Designing a minibinder for a HicB family antitoxin

The surface this binder covers has two parts: a set of beta strands with mostly small side chains, and a neighbouring helix that runs from a nonpolar patch to a pair of acidic residues. Loops carrying several aspartates border the site. The surface belongs to a type II toxin-antitoxin system HicB family antitoxin from Gluconobacter thailandicus.

Target sequence, possibly one domain of the protein: AKTGRSSSVSLQSLNQNSLQKSMGPEPSHDTAPEEANGASNNQKHRKAIRSETQMTSYIGLIHKDPESDFGVTFPDFPGCVSAGDTLDDAKAMGTEALNGHVKCMAEDGYSLPKPSTLEAIMADPDNASGVAFLVSVETPSKPVRVNVMLDEKLLEVIAGANMNRSRFLVAAAWEKLKRDHVI

Starting binder, a helical minibinder of 64 residues: MSKELRKMLIQLYLELRKRKTEEEMRAVYDEYAEKFRAAGASAEDMRYLYNQYDNYIRIWRRRR

Predicted starting complex, target first:
């Protein structure tokens, strides 16, 4: 099922706002890494042990019109929605959708928004009829400022493509780690 | 994002769940992109639409 490579014309947005997931890269996994999973897993486990897992909760809203499925929205993530046939299904699908959305944001180098309060969310009349529930997500590691030496031509290509340097590097690093089976 | 567009976004999610190939999922996205434009969607609204589609595809690929 590798057919259907999407045309870039209609799938790409020109907007460069701070929450721009619409410019998500088309992954290029051209070089398949060797199979060396044992050592990679040990290194990842040691680093994960040093980082405490942090959880952040966001409010999801379940909506039901008489003739529709249960819809799920996340006011702090306007592009993240879900749905389900029952209330339980909608909650489960919404939880999965938000966790995936957050993982994609982290891989693309974006920070998560600050969780809105229930009061702020329910003040919007479009949200007032929704049933609120909480979804906990694993917070990405905090960014750390570092200095690196990079090839000048590489940086020129990134800039010429209208890409944010830091976001590009973060996304490329996660992609390579996955491709090499380190993670 | 207007309530109308938000309902379309949810409907897109349901339609994506019905498809089994990336080609079919892309076709559904293209259809909804036209619906969004016809409804007067802003550039920001179009970005949310793309994000839902892109994230869905990325999550779907990982389950395989």
């Amino acid at each position: 099922a590798k057919t259907g490579r999407s045309s870039s014309v209609s799938l790409q947005s020109l907007n460069q706002n701070s929450l721009q997931k619409s410019m998500g890269p088309e992954p290029s996994h051209d070089t398949a890494p060797e199979e060396a999973n044992g050592a990679s897993n040990n290194q990842k486990h040691r680093k994960a042990i040093r980082s405490e897992t942090q959880m952040t909760s966001y409010i999801g809203l379940i909506h039901k019109d008489p003739e529709s499925d249960f819809g799920v929205t996340f006011p702090d993530f306007p592009g993240c929605v879900s749905a389900g046939d029952t209330l339980d299904d909608a909650k489960a699908m919404g939880t999965e959708a938000l966790n995936g959305h957050v993982k994609c944001m982290a891989e693309d180098g974006y920070s998560l928004p600050k969780p809105s309060t229930l009061e702020a969310i329910m003040a919007d009349p479009d949200n007032a009829s929704g049933v609120a529930f909480l979804v906990s997500v694993e917070t990405p590691s905090k960014p750390v400022r570092v200095n690196v030496m990079l090839d000048e031509k590489l940086l020129e290509v990134i800039a010429g493509a209208n890409m944010n340097r830091s976001r590009f590097l973060v996304a490329a690093a996660w992609e390579k780690l996955k491709r090499d089976h380190v993670i | 994002m207007s309530k109308e567009l938000r309902k379309m976004l949810i409907q897109l999610y349901l339609e994506l769940r019905k498809r089994k190939t990336e080609e079919e999922m892309r076709a559904v996205y293209d259809e909804y992109a036209e619906k969004f434009r016809a409804a007067g969607a802003s550039a920001e609204d179009m970005r949310y639409l793309y994000n839902q589609y892109d994230n869905y595809i990325r999550i779907w690929r990982r389950r395989r």

The binder's first helix lies over target residues G71 and V81 to A83, and its third helix reaches from the target's P78 and G79 to the helical stretch between E96 and D108. All structures and outcomes here are a model's predictions rather than laboratory measurements. Each design makes substitutions in the binder and is compared with the parent sequence, meaning the best one so far.

1. I10L ranks worse than the starting sequence. Leucine rests on the target's G71 and V81 just as isoleucine does, but the binder shifts. Its Y13 loses a hydrogen bond to target S82, while its R17 gains one to the backbone of target A83 and a salt bridge with D89. The two isomers differ only in where they branch, so shape probably matters on this flat patch.

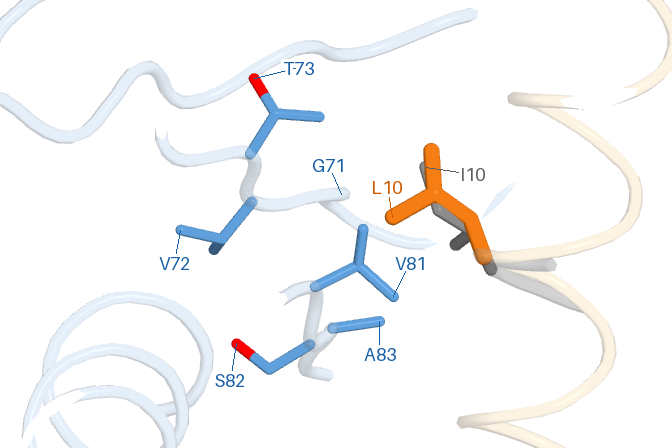
I10L beside target G71, V81 and A83, with the old side chain in gray, the new one in orange and target residues in blue. Dashes in these pictures mark polar contacts in a single prediction; the text follows the consensus of the predictions, so the two can differ.

2. K3W is a predicted gain. The lysine, near the start of the first helix, only grazes target D126. Tryptophan lies against both D126 and H63, and the pose adjusts. A broad, rigid ring plausibly covers this edge of the site better than a flexible charged chain. W3 joins the parent sequence.

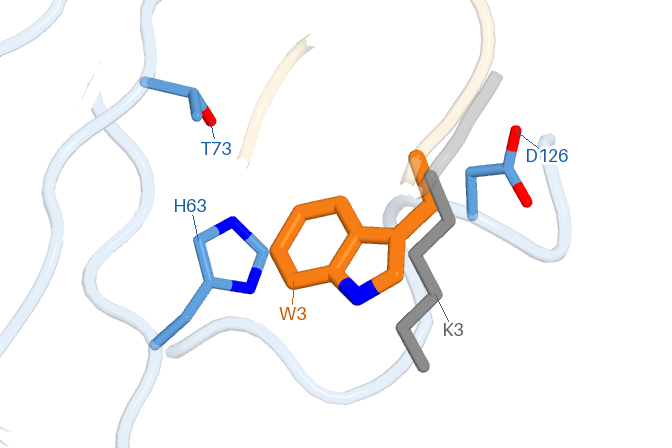
K3W with target H63, T73 and D126.

3. Y13F is predicted to be severely damaging. In the parent sequence, tyrosine hydrogen-bonds to target S82 and leans on S82 and A83. With phenylalanine, the model cannot place the binder with confidence. Only a hydroxyl has been removed, which suggests that a polar group here helps to locate the first helix on the strand.

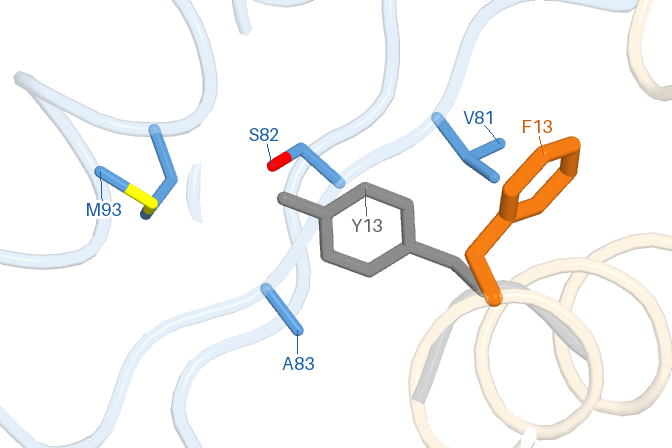
Y13F overlaid on the parent pose, near target V81, S82, A83 and M93.

4. R17F/I59T underperforms badly in silico. Before the change, R17 just brushes target A83 and M93, and I59, in the third helix, sits against G100. Afterwards no reliable pose emerges. Glycine leaves an open spot on the target helix that the smaller, more polar threonine may cover poorly, but the loss could equally come from replacing the arginine.

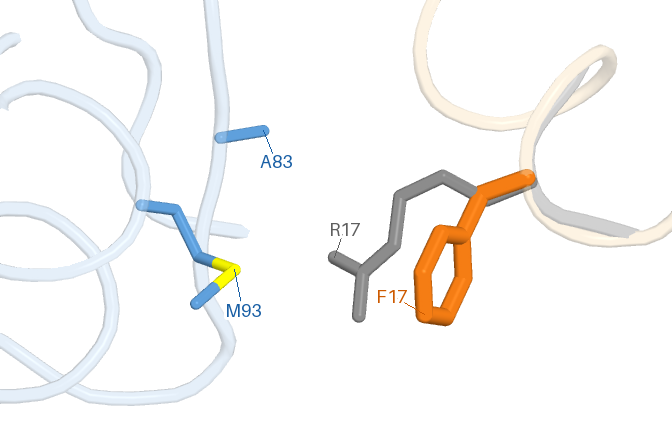
R17F overlaid on the parent pose, next to target A83 and M93.

5. With Y13K/R58K, the model finds the binder far less likely to bind, and the pose is uncertain. Besides the tyrosine at target S82, this design replaces an arginine that lies along target C104, hydrogen-bonds to its backbone and forms salt bridges with E107 and D108. Lysine keeps the charge but lacks the wide guanidinium group that can reach several partners at once. Neither substitution can be blamed individually.

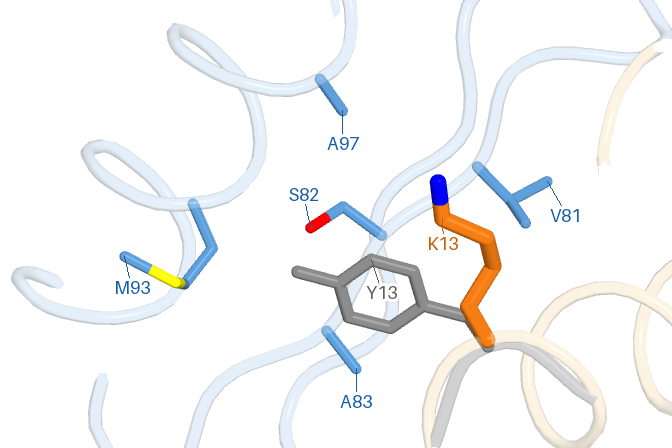
Y13K overlaid on the parent pose, among target V81, S82, A83, M93 and A97.

6. L9T/R58V brings a large predicted loss. L9 provides nonpolar cover for target G79 and V81, and threonine is shorter and more polar. Valine at 58 can form neither of the arginine's salt bridges to target E107 and D108. The model settles on no trustworthy arrangement, and either change could be responsible.

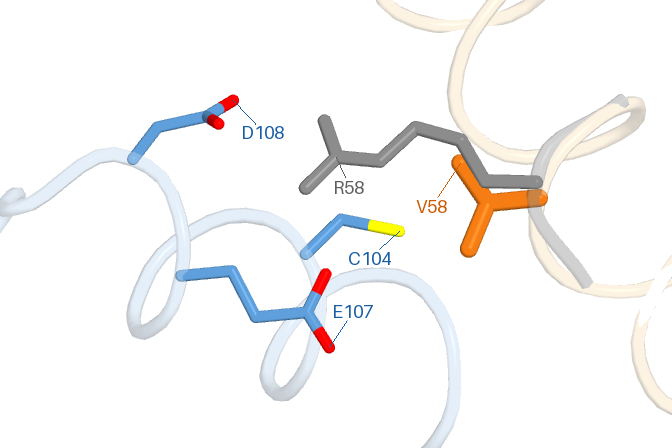
R58V overlaid on the parent pose, facing target C104, E107 and D108.

7. I10S/L14R ranks far worse. Serine loses the isoleucine's fit against target G71 and V81 and only skims V81 and S82. Arginine keeps the leucine's contact with A83 and adds a salt bridge to target D69. The binder moves, bringing its R17 against target M93 and breaking the bond from its Y13 to S82. The new charge pair seems a poor trade for the lost packing, though the two effects are not separated.

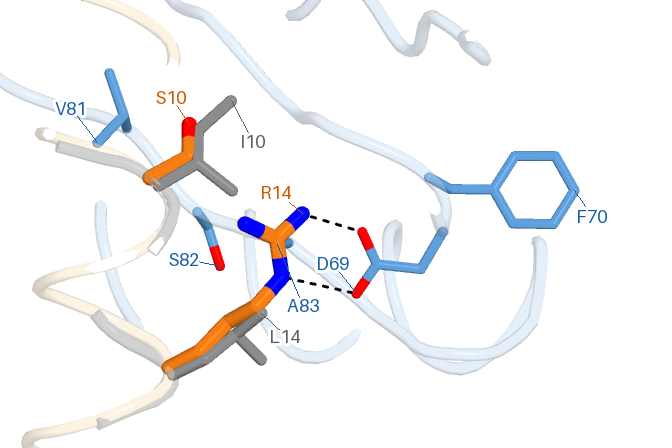
I10S/L14R near target D69, V81, S82 and A83, with the parent binder overlaid on the new pose.

8. For I10R, the predicted damage is large. Arginine still touches target V81 but leaves G71 for T73, and in the shifted pose the binder's Y13 again loses its hydrogen bond to S82. A long, charged side chain probably cannot tuck into the space that compact isoleucine fills.

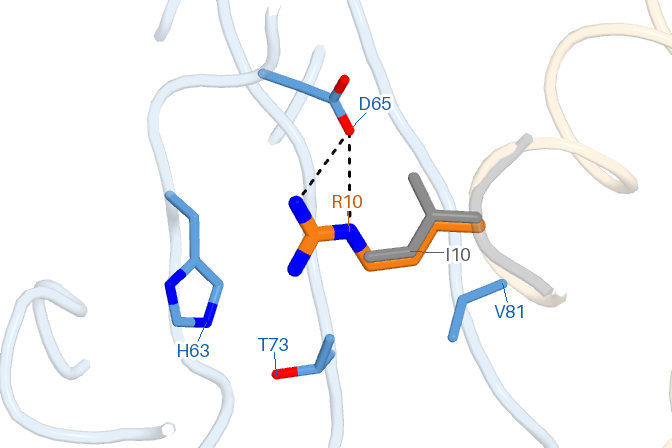
I10R near target H63, D65, T73 and V81, with the parent binder overlaid on the new pose.

9. Y48Q/R58K falls well below the parent sequence in silico. Y48 lies over the target loop at P78 and G79, whereas glutamine keeps G79, hydrogen-bonding to its backbone, and lets go of P78. K58 still touches target C104, but the arginine's backbone hydrogen bond and both salt bridges are gone. The pose moves and the Y13 bond to target S82 also disappears. In this design, then, keeping the positive charge at 58 does not keep its interactions.

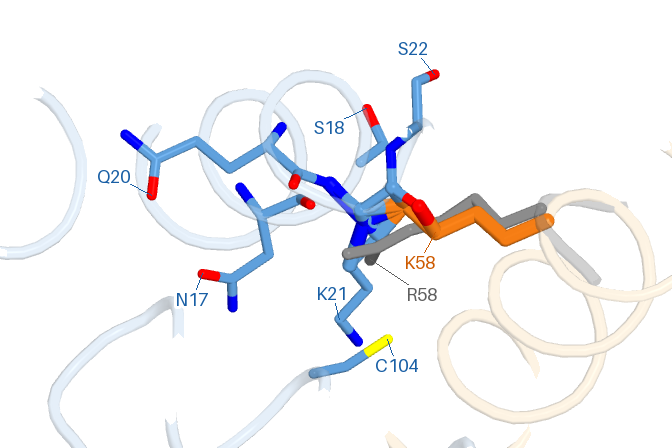
R58K with target C104 and residues between N17 and S22, the parent binder overlaid on the new pose.

10. Y13D makes binding much less likely, by the model. Aspartate keeps the hydrogen bond and contact with target S82, and trades packing against A83 for a hydrogen bond to its backbone as the binder shifts. Those contacts alone do not explain the drop. One possibility is that a short, negatively charged side chain is costly to bury against an already acidic surface.

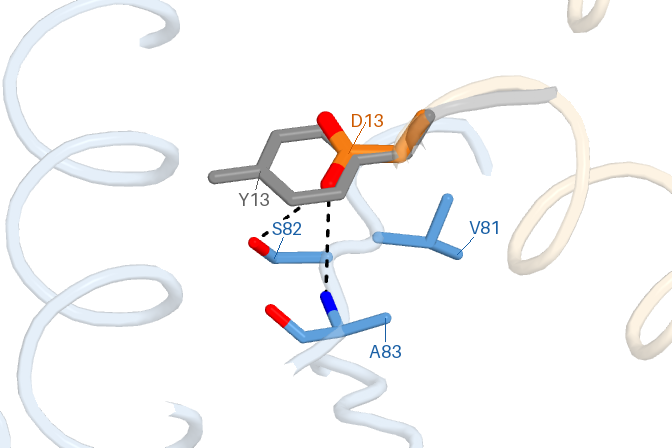
Y13D at target V81, S82 and A83, with the parent binder overlaid on the new pose.

11. L9V/R58Y is a heavy predicted loss. Valine is nonpolar but has less reach than the leucine that covers target G79 and V81. Tyrosine offers bulk and a hydroxyl, but no charge to pair with target E107 and D108. The complex is too uncertain to show new contacts, so the cost cannot be divided between them.

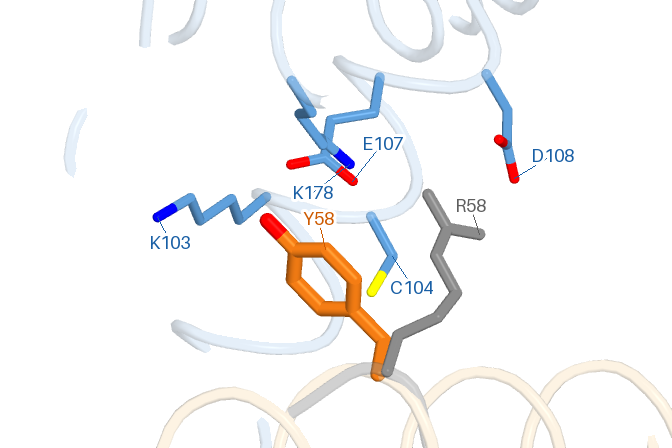
R58Y overlaid on the parent pose, near target K103, C104, E107, D108 and K178.

12. I10V/L14F underperforms by a wide margin in silico. Valine meets the same target residues as isoleucine, G71 and V81, and phenylalanine adds D69 to the leucine's contact with A83. The contacts give no clear reason for the loss. Shrinking one side chain while enlarging another a turn away may tilt the helix, which would fit the shifted pose.

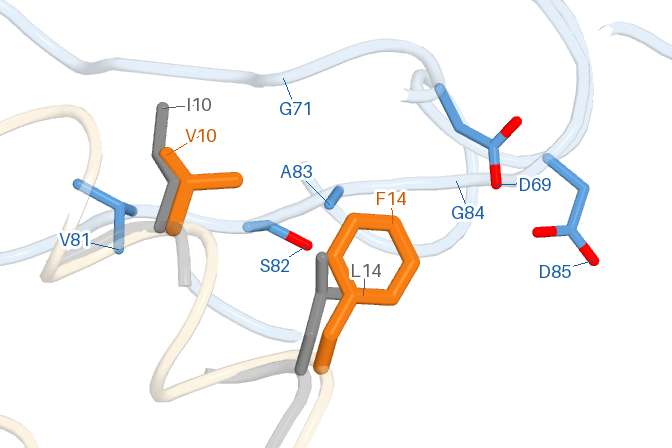
I10V/L14F against target D69, G71, V81 and A83.

13. Y13H/N55M ranks below the parent sequence. Histidine preserves the hydrogen bond to target S82 but no longer reaches A83. In the third helix, methionine lies against target H101 and C104, without the hydrogen bond that asparagine makes to H101. Each substitution gives up an interaction, and either may account for the result.

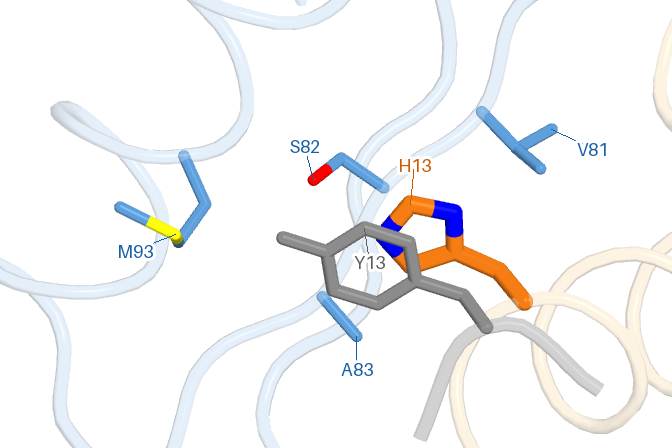
Y13H beside target V81, S82, A83 and M93.

14. R47F/Q52V is predicted to be advantageous. R47 has no consistent partner in the parent sequence, and phenylalanine only grazes target N15. Valine takes over the glutamine's contacts with target G79 and V81. As the pose shifts, binder L14 meets target D69, N51 meets G79 and N55 settles against H101. A small nonpolar residue at 52 may let the helix sit closer, although valine is not tested alone. Both substitutions are carried forward.

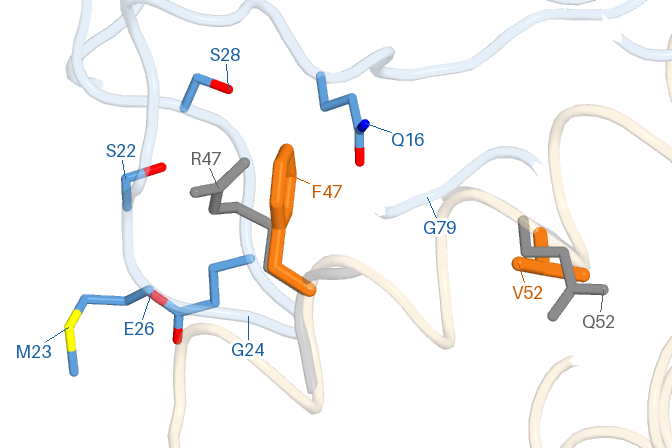
R47F/Q52V with target Q16, S22, M23 and G79, the parent binder overlaid on the new pose.

15. Y50F/I59L is predicted to be tolerated, ranking about level with the parent sequence. Neither aromatic residue at 50 makes lasting contact with the target. At 59, leucine lies against target E96, where isoleucine lies against G100. In the altered pose, binder F47 reaches target L19, while R58 comes near the like charge of target K178. These changes may offset one another, and the pair is not kept.

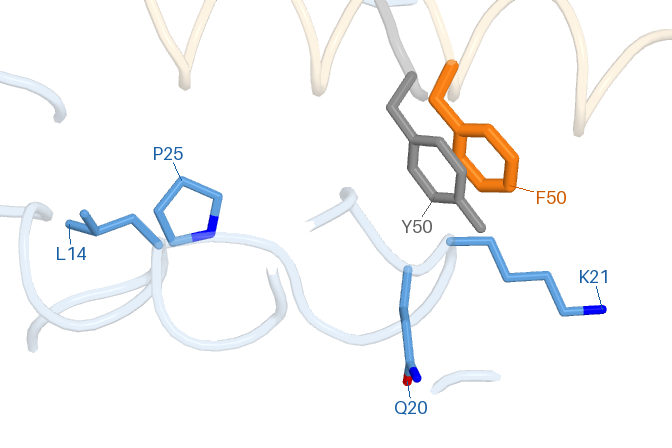
Y50F near target L14, Q20, K21 and P25.

16. R6K leaves the ranking essentially unchanged. In the current parent sequence, the arginine only brushes target D126 and N127. Lysine has no regular partner, and the binder shifts. There is apparently little to lose at this position in this background, and R6 stays.

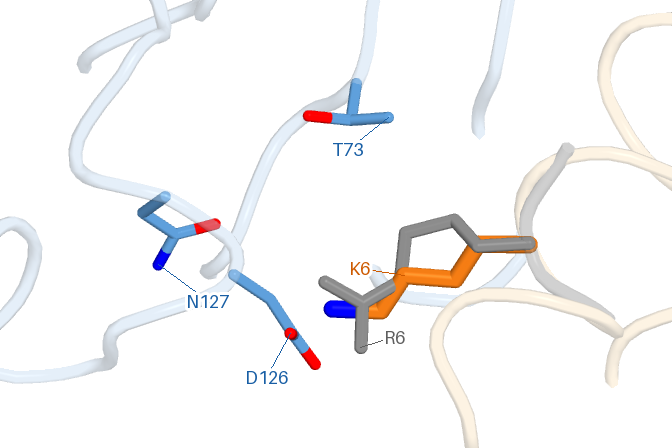
R6K near target T73, D126 and N127.

17. Y13K/L14I outperforms the parent sequence in silico. Lysine gives up the tyrosine's contacts with target S82 and A83 and hydrogen-bonds to the backbone of V81. Isoleucine keeps the leucine's contact with A83 but not with D69. In the new pose, binder R17 takes over the hydrogen bond to target S82 and R6 forms a salt bridge with target D124, while N55 packs less against H101. Y13K also appears in design 5, so its effect probably depends on context: here R58 is intact, and I14, F47 and V52 are present. Both substitutions are kept.

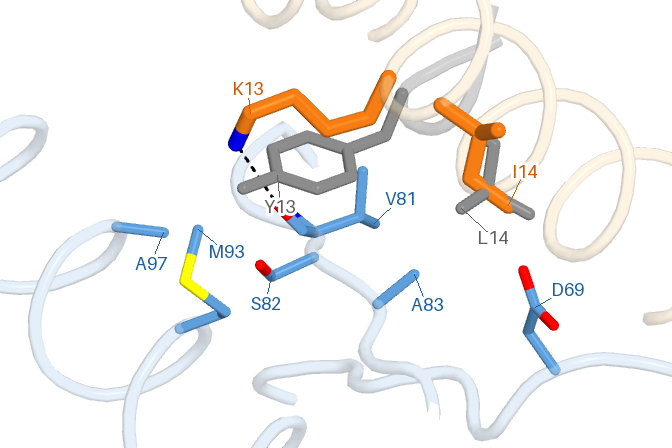
Y13K/L14I with target D69, V81, S82, A83 and M93.

Design 17 is the best overall. It carries K3W/Y13K/L14I/R47F/Q52V, ranks far better than the starting sequence and has a confidently predicted interface.

Final sequence: MSWELRKMLIQLKIELRKRKTEEEMRAVYDEYAEKFRAAGASAEDMFYLYNVYDNYIRIWRRRR

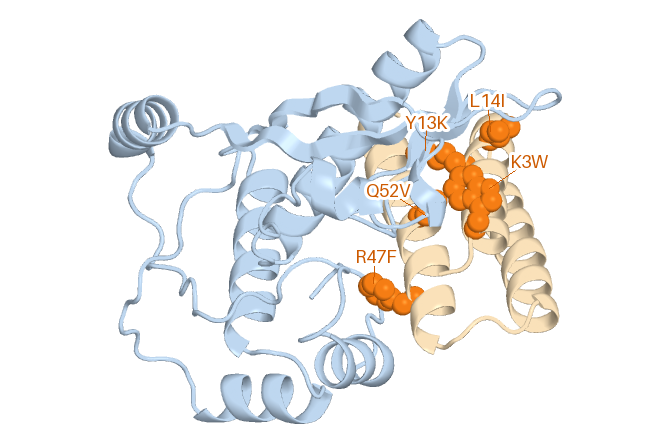
The final complex, with the target in pale blue, the binder in pale orange and the side chains that differ from the start as orange spheres.

On the target's strands and the adjoining loop, the predictions favor closely fitted nonpolar side chains. Binder I10 covers target G71 and V81, supported by L9 and V52 at V81, I14 at A83 and Y48 over P78 and G79. Isoleucine is the choice to keep at 10, since leucine and arginine each rank worse alone, and serine and valine do so in pairs. At the edge, tryptophan at 3 is favored against target H63.

The target's V81 to A83 strand also appears to want hydrogen bonds, supplied either by binder Y13 or by K13 together with R17. Polarity alone is not enough at 13, where the predictions disfavor aspartate as well as phenylalanine.

Along the target helix, the favored arrangement has binder N55 hydrogen-bonded to H101, a nonpolar residue at 59, and arginines facing the acids: R58 at E107 and D108, R62 at E107 and R63 at E96. Binder R6 and K7 likewise pair with target loop aspartates, though lysine is tolerated at 6 in the background tested. Replacing R58 looks best avoided, because every design that does so is a large predicted loss, although each carries a second substitution. The predictions also caution against giving up close packing for an extra salt bridge or hydrogen bond.